# Mutating an antibody Fv against a Streptomyces acyltransferase domain-containing protein

The target, an acyltransferase domain-containing protein from Streptomyces (possibly one domain of it): MALAGRGGMVSVGLDAEGAAGLAGRWPGRVSVAAVNGPVSTVVSGDADALDELMAFAQESGVRVRRIEVDYA

The starting Fv, with VH and VL each numbered sequentially: VH: EVQLVESGGGLVQPGGSLRLSCAASGFTLGDYAMSWVRQAPGKGLEWVANINRDGSRTYYLDSLKGRFTISRDNAKNSLYLQMNSLRAEDTAVYYCARYIIEKKTGDPPWGQGTLVTVSS VL: DIQMTQSPSSLSASVGDRVTITCRASQGIGKALAWYQQKPGKAPKLLLYAASLLWSGVPSRFSGSGSGTDFTLTISSLQPEDFATYYCQQDDIKSSTFGQGTKVEIK

Backbone model:
């Protein structure tokens, strides 16, 4: 599988509005990818931008988790 | 009800020290990053310091590094600002604030402030 | 360090007027910008965060726009309680900078 892996996905403990606001700190590099629930939203983007987002969110009090993608 | 209440302000001579406290109620302080912001009389708002959730990272306005220390005691639901080597230009109302990353219902993100006056 | 410049420094307006206040960052900050209202003798009150997201209990006549370096706060129809000083804030956990403020006075 070719690495589109310059990108990735992160689950954030925010609603869609809050996740879009968070993602807006990395314009053009992170965007909302899926809304899984009222406080569960997935953002996608560049791996480096997502690393920055995760560090910022953890320091700021937002629950974040990198989504692992395994190909069988 | 969410509240932040600052205390510890007062009159102090130049070169002196004060310790400000901020008591949180109605929410768990340890879930949030926190800030101190000040406002000199008749002037605008000036950021002082931030601290992350567990206190392992602290950040300061460059001109205040070495004189001011932000800390927290999550077991006591409290935030602190230790101010040393105080100068007249440190005279201000000091506010504690919850660092905002998402909307929360109804509650103000800032306390009412505590006045620090540094004067001979 | 990021500089935040508000324009104008003050303005006079009448009840019912549309008021626009601008804030410019010295470098791109995405949407990491908040707007505050402050009345004399009171703590600042958060109006908007993430450039355009309304805080709880804030009237819908307040709106924000912008991303990158140029941001705008708009009050669509000024009310008597809106005469106050307004601040923008570049908002990052590692450092933060407020604009110098914009005083909105009654004409």

Every structure and outcome here comes from computer prediction, not from an experiment.

## VH A33R

Judge the VH A33R variant: does predicted binding to the target drop?

Yes, it drops. VH Ala33, in CDR-H1, only grazes the target's Glu59 and Ser60. Arginine could in principle pair with that glutamate, but the variant has no reliable pose, perhaps because the long side chain lacks room.

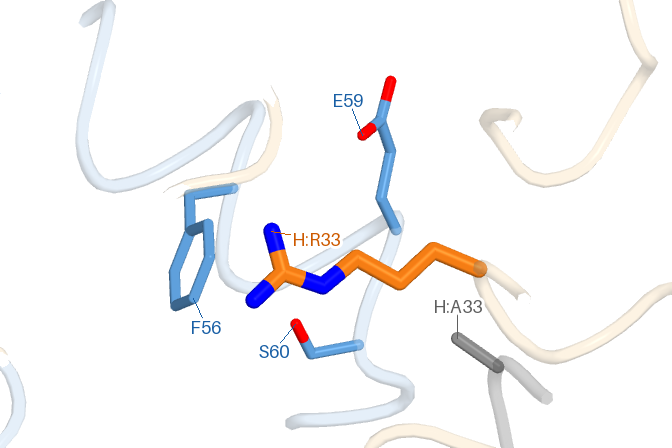
VH A33R beside the target's Phe56, Glu59 and Ser60, with the old side chain gray, the new one orange and target residues blue. The close-ups each come from a single predicted structure, whose polar contacts are dashed; the text goes by what most predictions agree on, which may be fewer bonds.

## VH A33H

What impact does VH A33H have on predicted binding strength?

It decreases. Histidine replaces alanine's light touch on target Glu59 and Ser60 with a ring, and the placement again becomes uncertain. Both results suggest that this position needs a small residue.

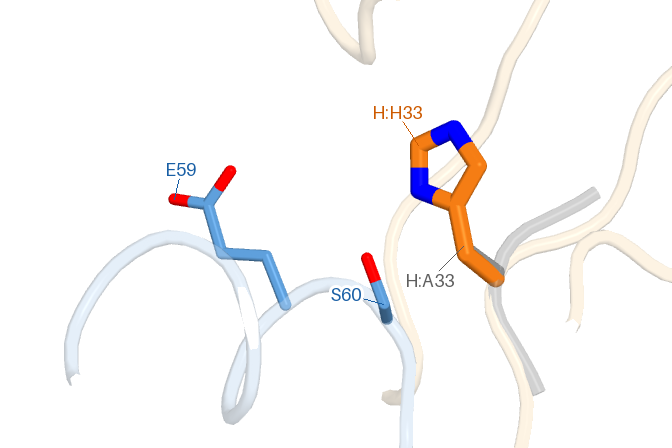
VH A33H with target Glu59 and Ser60.

## VL K31E

Does VL K31E reduce the binder's predicted affinity?

Yes, it reduces it. VL Lys31, in CDR-L1, rests against target Gly24, and their backbones share a hydrogen bond. Glutamate yields no dependable pose. A carboxylate may be a poor neighbor for the target's backbone carbonyls here.

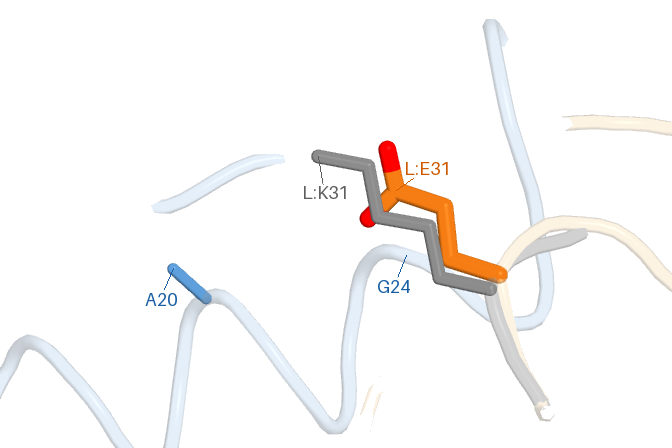
VL K31E, overlaid on the parent's pose, with target Ala20 and Gly24.

## VH I101Y

What does VH I101Y do to predicted affinity?

It lowers it. VH Ile101, in CDR-H3, lies against a largely nonpolar target patch formed by Leu22, Phe56, Ser60 and Val62. Tyrosine leaves the pose unresolved, and its hydroxyl-tipped ring is probably too bulky for the patch.

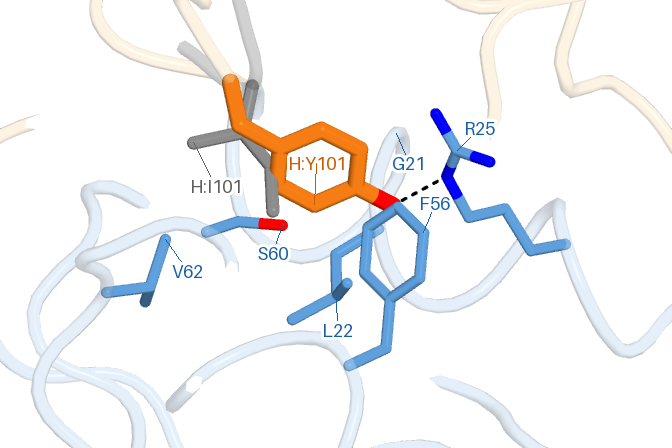
VH I101Y with target Leu22, Phe56, Ser60 and Val62.

## VL L53R

Judge the VL L53R variant: is binding expected to drop?

Yes, it is. VL Leu53, in CDR-L2, leans on the target's Glu17. Arginine offers an opposite charge, yet no credible pose emerges. A nearby acid is evidently not enough to justify a basic residue.

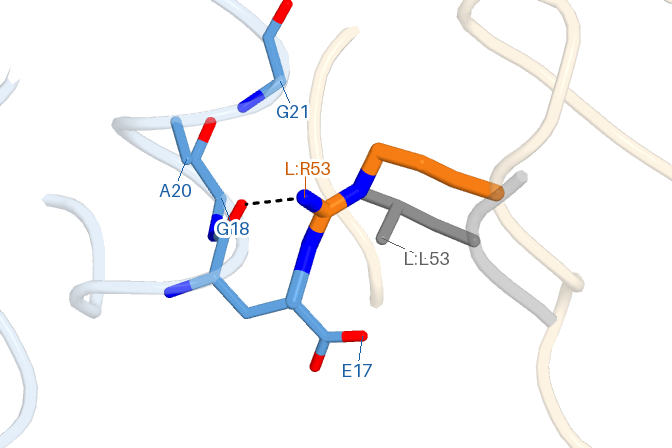
VL L53R with target Glu17, Gly18, Ala20 and Gly21.

## VH E102L

How does VH E102L affect computed binding strength?

It increases. VH Glu102, in CDR-H3, touches only target Leu14. With leucine the pose shifts, and the new side chain nestles among target Leu22, Phe56, Ala57, Ser60 and Val62, a setting that should suit a hydrocarbon better than a charge.

VH Ala33 and Arg53 gain hydrogen bonds from their backbones to target Glu59. In exchange, VH Tyr59 loses its bond to that glutamate, and VH Tyr99 leaves target Phe56. This variant becomes the parent sequence.

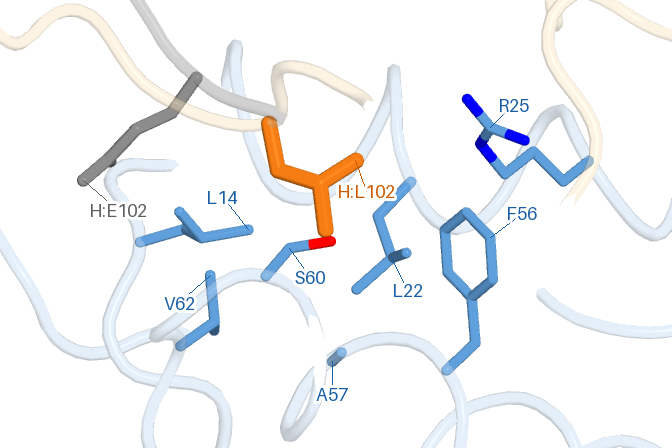
VH E102L with target Leu14, Leu22, Phe56, Ala57, Ser60 and Val62.

## VH K103L

Does VH K103L reduce modelled affinity for the target?

Yes, it does. VH Lys103, in CDR-H3, lies along target Leu14 and hydrogen bonds to the backbone of target Gly61, both in loops. Leucine gives no trustworthy pose. It lacks lysine's reach and polar tip, which may explain why.

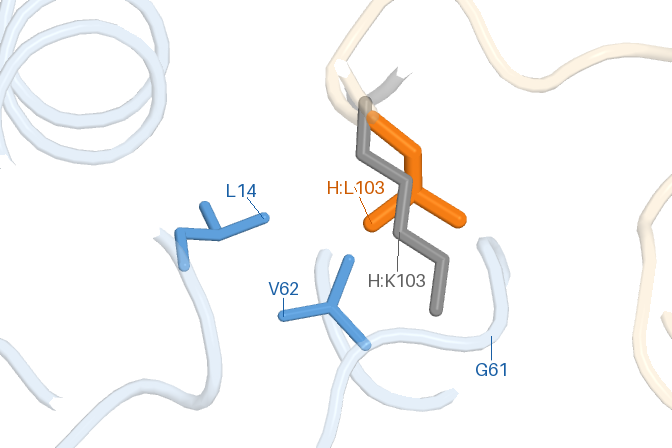
VH K103L with target Leu14, Gly61 and Val62.

## VL L53M

What does VL L53M do to the binder's expected affinity?

It lowers it sharply. Leucine's contact with target Glu17 gives way to an uncertain placement, although methionine is also nonpolar. Leucine's branched shape may matter, but that lone contact does not explain so large a loss.

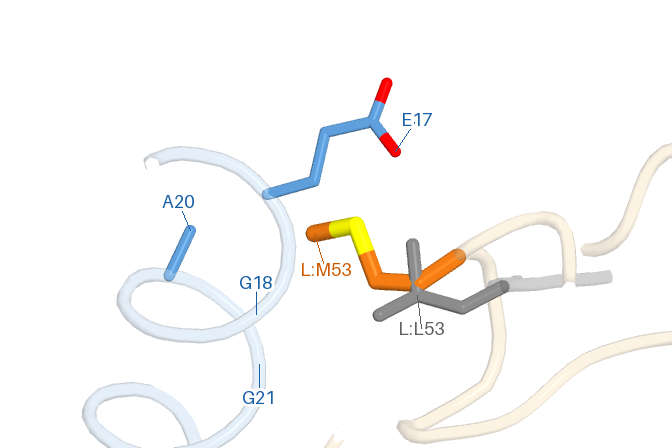
VL L53M with target Glu17, Gly18, Ala20 and Gly21.

## VL D91H

Judge the VL D91H variant: does modelled binding drop?

Yes, it drops steeply. VL Asp91, in CDR-L3, holds target Arg25 through both a salt bridge and a hydrogen bond from its own backbone. Histidine gives no reliable pose, probably because it removes the complementary negative charge.

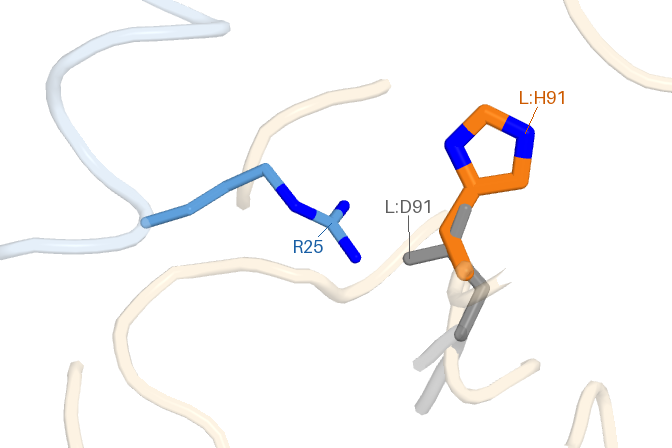
VL D91H with target Arg25.

## VH R53Y

What is the impact of VH R53Y on predicted binding strength?

It decreases greatly. VH Arg53, in CDR-H2, hydrogen bonds to the backbone of target Gln58, while also lying against target Glu59 and bonding to it through its own backbone. With tyrosine the pose is unresolved. A rigid, neutral ring may fit this acidic helix end less well.

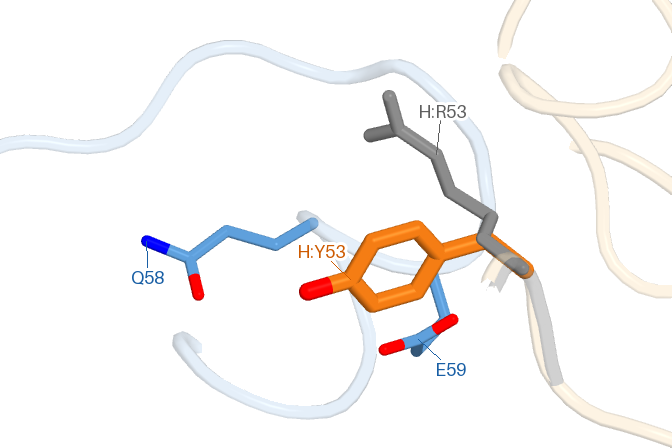
VH R53Y, overlaid on the parent's pose, with target Gln58 and Glu59.

## VL K31T

Does VL K31T reduce predicted affinity?

No, it raises it. Threonine keeps lysine's packing and backbone bond with target Gly24, and adds side-chain hydrogen bonds to the backbones of target Gly21 and Gly24. These glycines leave the helix backbone accessible, which probably favors a short hydroxyl donor over lysine or glutamate. Although VH Asn52 loses its packing on target Glu59, K31T joins the parent sequence.

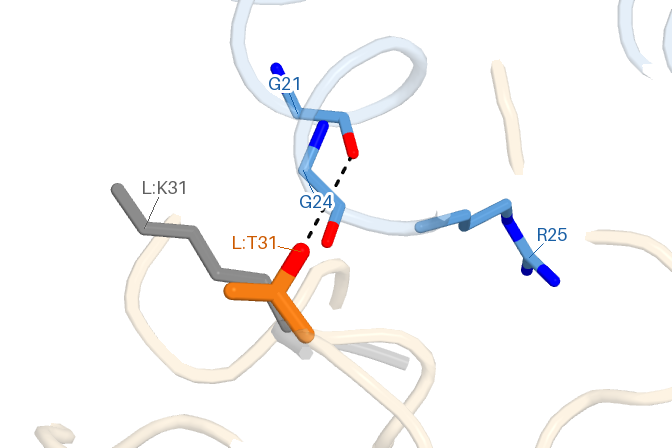
VL K31T with target Gly21, Gly24 and Arg25.

## VH R53W

What does VH R53W do to computed affinity?

It lowers it. Tryptophan keeps arginine's bond to target Gln58 and its packing on Glu59, but loses the backbone bond to Glu59. VH Asp31 and Ala33 also lose backbone bonds, to target Gly61 and Glu59 respectively. New contacts from VH Asn52, Tyr59 and Lys103 apparently do not compensate. Neither aromatic residue matches arginine here.

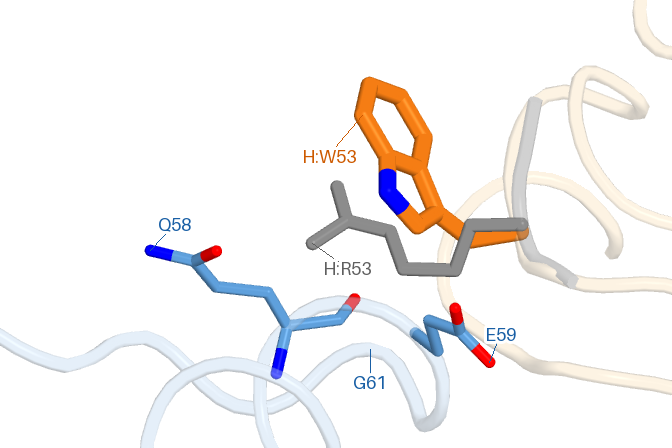
VH R53W, with the parent laid onto the variant's pose, beside target Gln58, Glu59 and Gly61.

## VH N52L

Judge the VH N52L variant: does predicted binding drop?

No, it climbs. VH Asn52, in CDR-H2, hardly reaches target Glu59, whereas leucine packs against it. Neighboring VH Arg53 also gains a salt bridge to that glutamate. Leucine may brace the glutamate's carbon chain so that the charges can pair. The parent sequence now includes N52L.

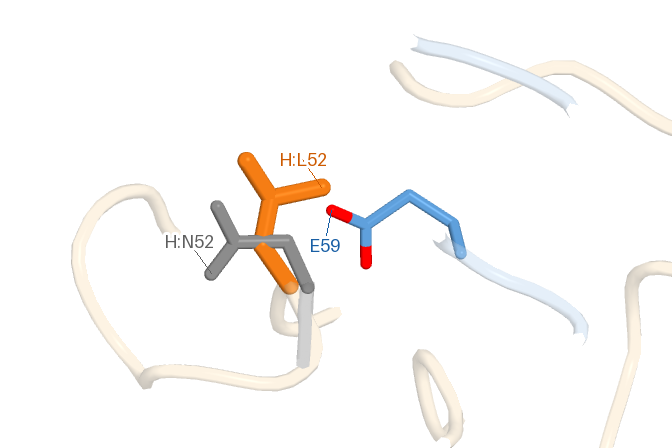
VH N52L with target Glu59.

## VL D91T

How does VL D91T change expected binding strength?

It decreases markedly. Threonine keeps the backbone bond to target Arg25 but replaces the salt bridge with an ordinary hydrogen bond. Several packing contacts elsewhere disappear, including that of VL Ile93 with target Phe56, though VH Tyr99 regains Phe56. Hydrogen bonding alone seems unable to replace the charge.

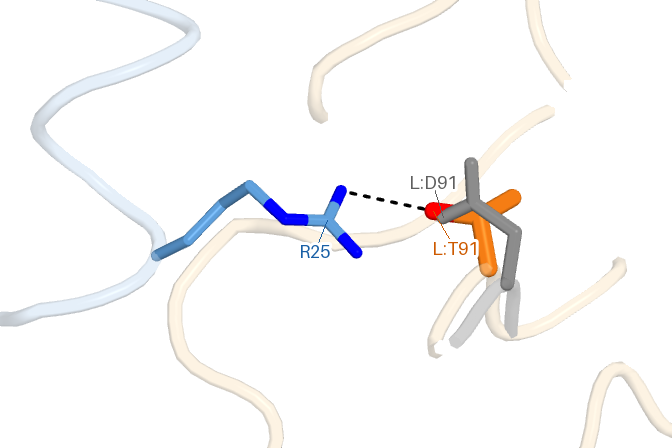
VL D91T with target Arg25.

## VH L102F

Does VH L102F reduce the binder's modelled affinity?

Yes, it reduces it substantially. Phenylalanine still touches target Leu22 and Val62 and picks up Leu14, but gives up leucine's contacts with Phe56, Ala57 and Ser60. VH Ala33 also loses its hold on target Glu59. The patch appears to select for shape as well as nonpolar character.

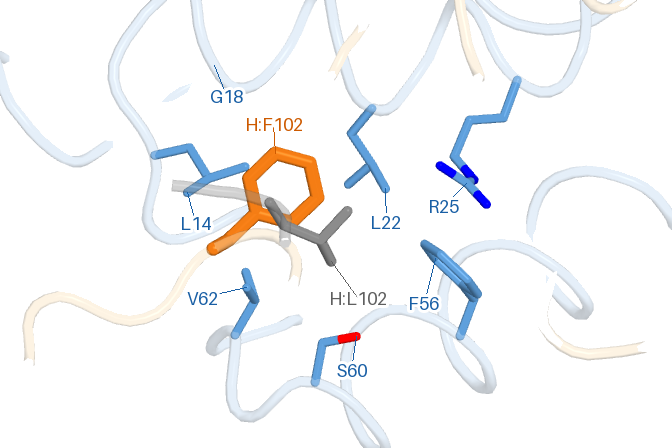
VH L102F with target Leu14, Leu22, Phe56, Ser60 and Val62.

## VH L102K

What does VH L102K do to predicted affinity?

It lowers it a great deal. Lysine abandons leucine's patch, instead touching target Leu14 and hydrogen bonding to the backbone of target Gly13. VH Ile101 moves onto target Phe56, Ser60 and Val62, while VH Ile100 loses its contacts there. As with the original glutamate, burying a charge in the patch is probably too costly.

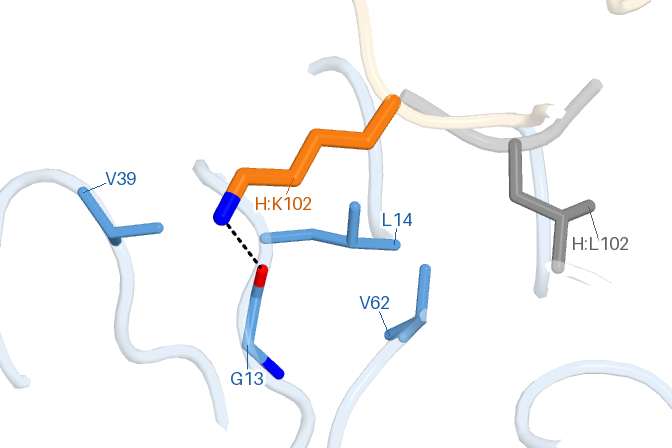
VH L102K, with the parent laid onto the variant's pose, beside target Gly13, Leu14 and Val62.

## VL D91G

Judge the VL D91G variant: does computed binding drop?

Yes, it drops heavily. Glycine has no side chain to pair with target Arg25, and no dependable pose remains. Histidine, threonine and glycine differ widely, so their shared lack of a negative charge is the likeliest cause.

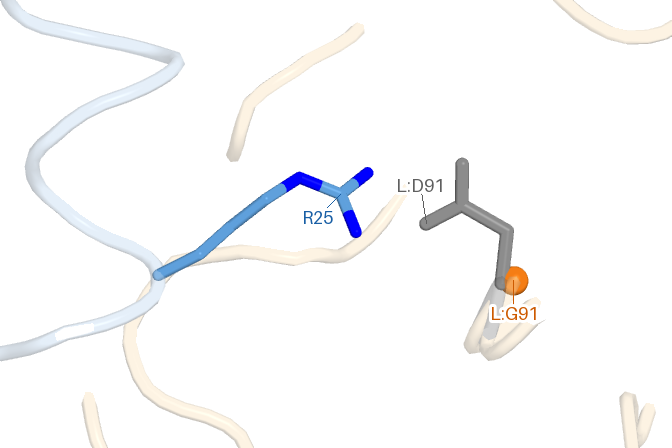
VL D91G, overlaid on the parent's pose, with target Arg25.

## VH I100L

What impact does VH I100L have on modelled binding strength?

It decreases. VH Ile100, in CDR-H3, packs against target Phe56 and Ser60 and bonds to Ser60 through its own backbone. Leucine keeps that bond and the Phe56 contact but loses the packing on Ser60. Isoleucine's branch, closer to the backbone, probably fills this space better.

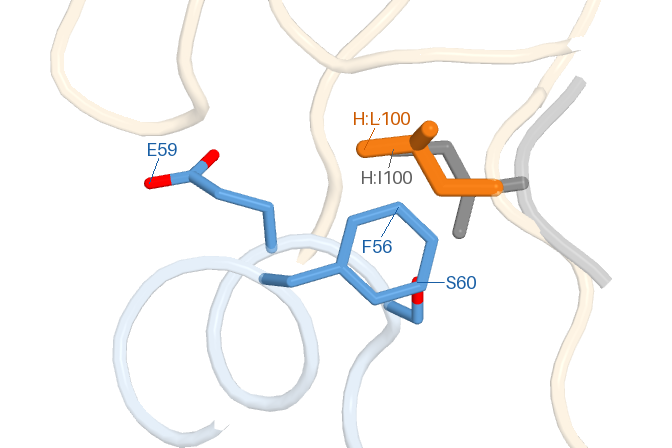
VH I100L with target Phe56, Glu59 and Ser60.

## The final design

The best design carries VH E102L, VH N52L and VL K31T. It has a confidently modelled interface and is predicted to bind far better than the starting Fv.

Its sequence: VH: EVQLVESGGGLVQPGGSLRLSCAASGFTLGDYAMSWVRQAPGKGLEWVANILRDGSRTYYLDSLKGRFTISRDNAKNSLYLQMNSLRAEDTAVYYCARYIILKKTGDPPWGQGTLVTVSS VL: DIQMTQSPSSLSASVGDRVTITCRASQGIGTALAWYQQKPGKAPKLLLYAASLLWSGVPSRFSGSGSGTDFTLTISSLQPEDFATYYCQQDDIKSSTFGQGTKVEIK

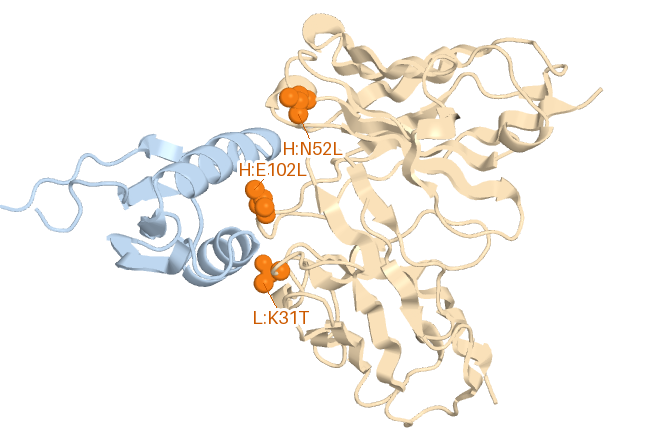
The final complex, with the target pale blue, the binder pale orange and the mutated side chains as orange spheres.

## What this target wants from a binder

The predictions favor branched aliphatic residues on the target patch around Leu22, Phe56, Ala57, Ser60 and Val62: leucine at VH 102 and isoleucine at VH 100. They disfavor a ring or a charge at VH 102, and even leucine at VH 100.

Two charge pairs flank this core. Target Arg25 favors aspartate at VL 91, where every replacement tried brings a large predicted loss. Target Glu59 favors arginine at VH 53, supported by leucine at VH 52 and a small alanine at VH 33.

The exposed backbone of target Gly21 and Gly24 favors a short hydrogen-bond donor, threonine, at VL 31. At the edges, the predictions favor keeping VL Leu53 against target Glu17 and VH Lys103 against target Leu14.

They argue against bulk at VH 33, tyrosine at VH 101, aromatics at VH 53, an acid at VL 31, and adding arginine merely because a target glutamate lies nearby.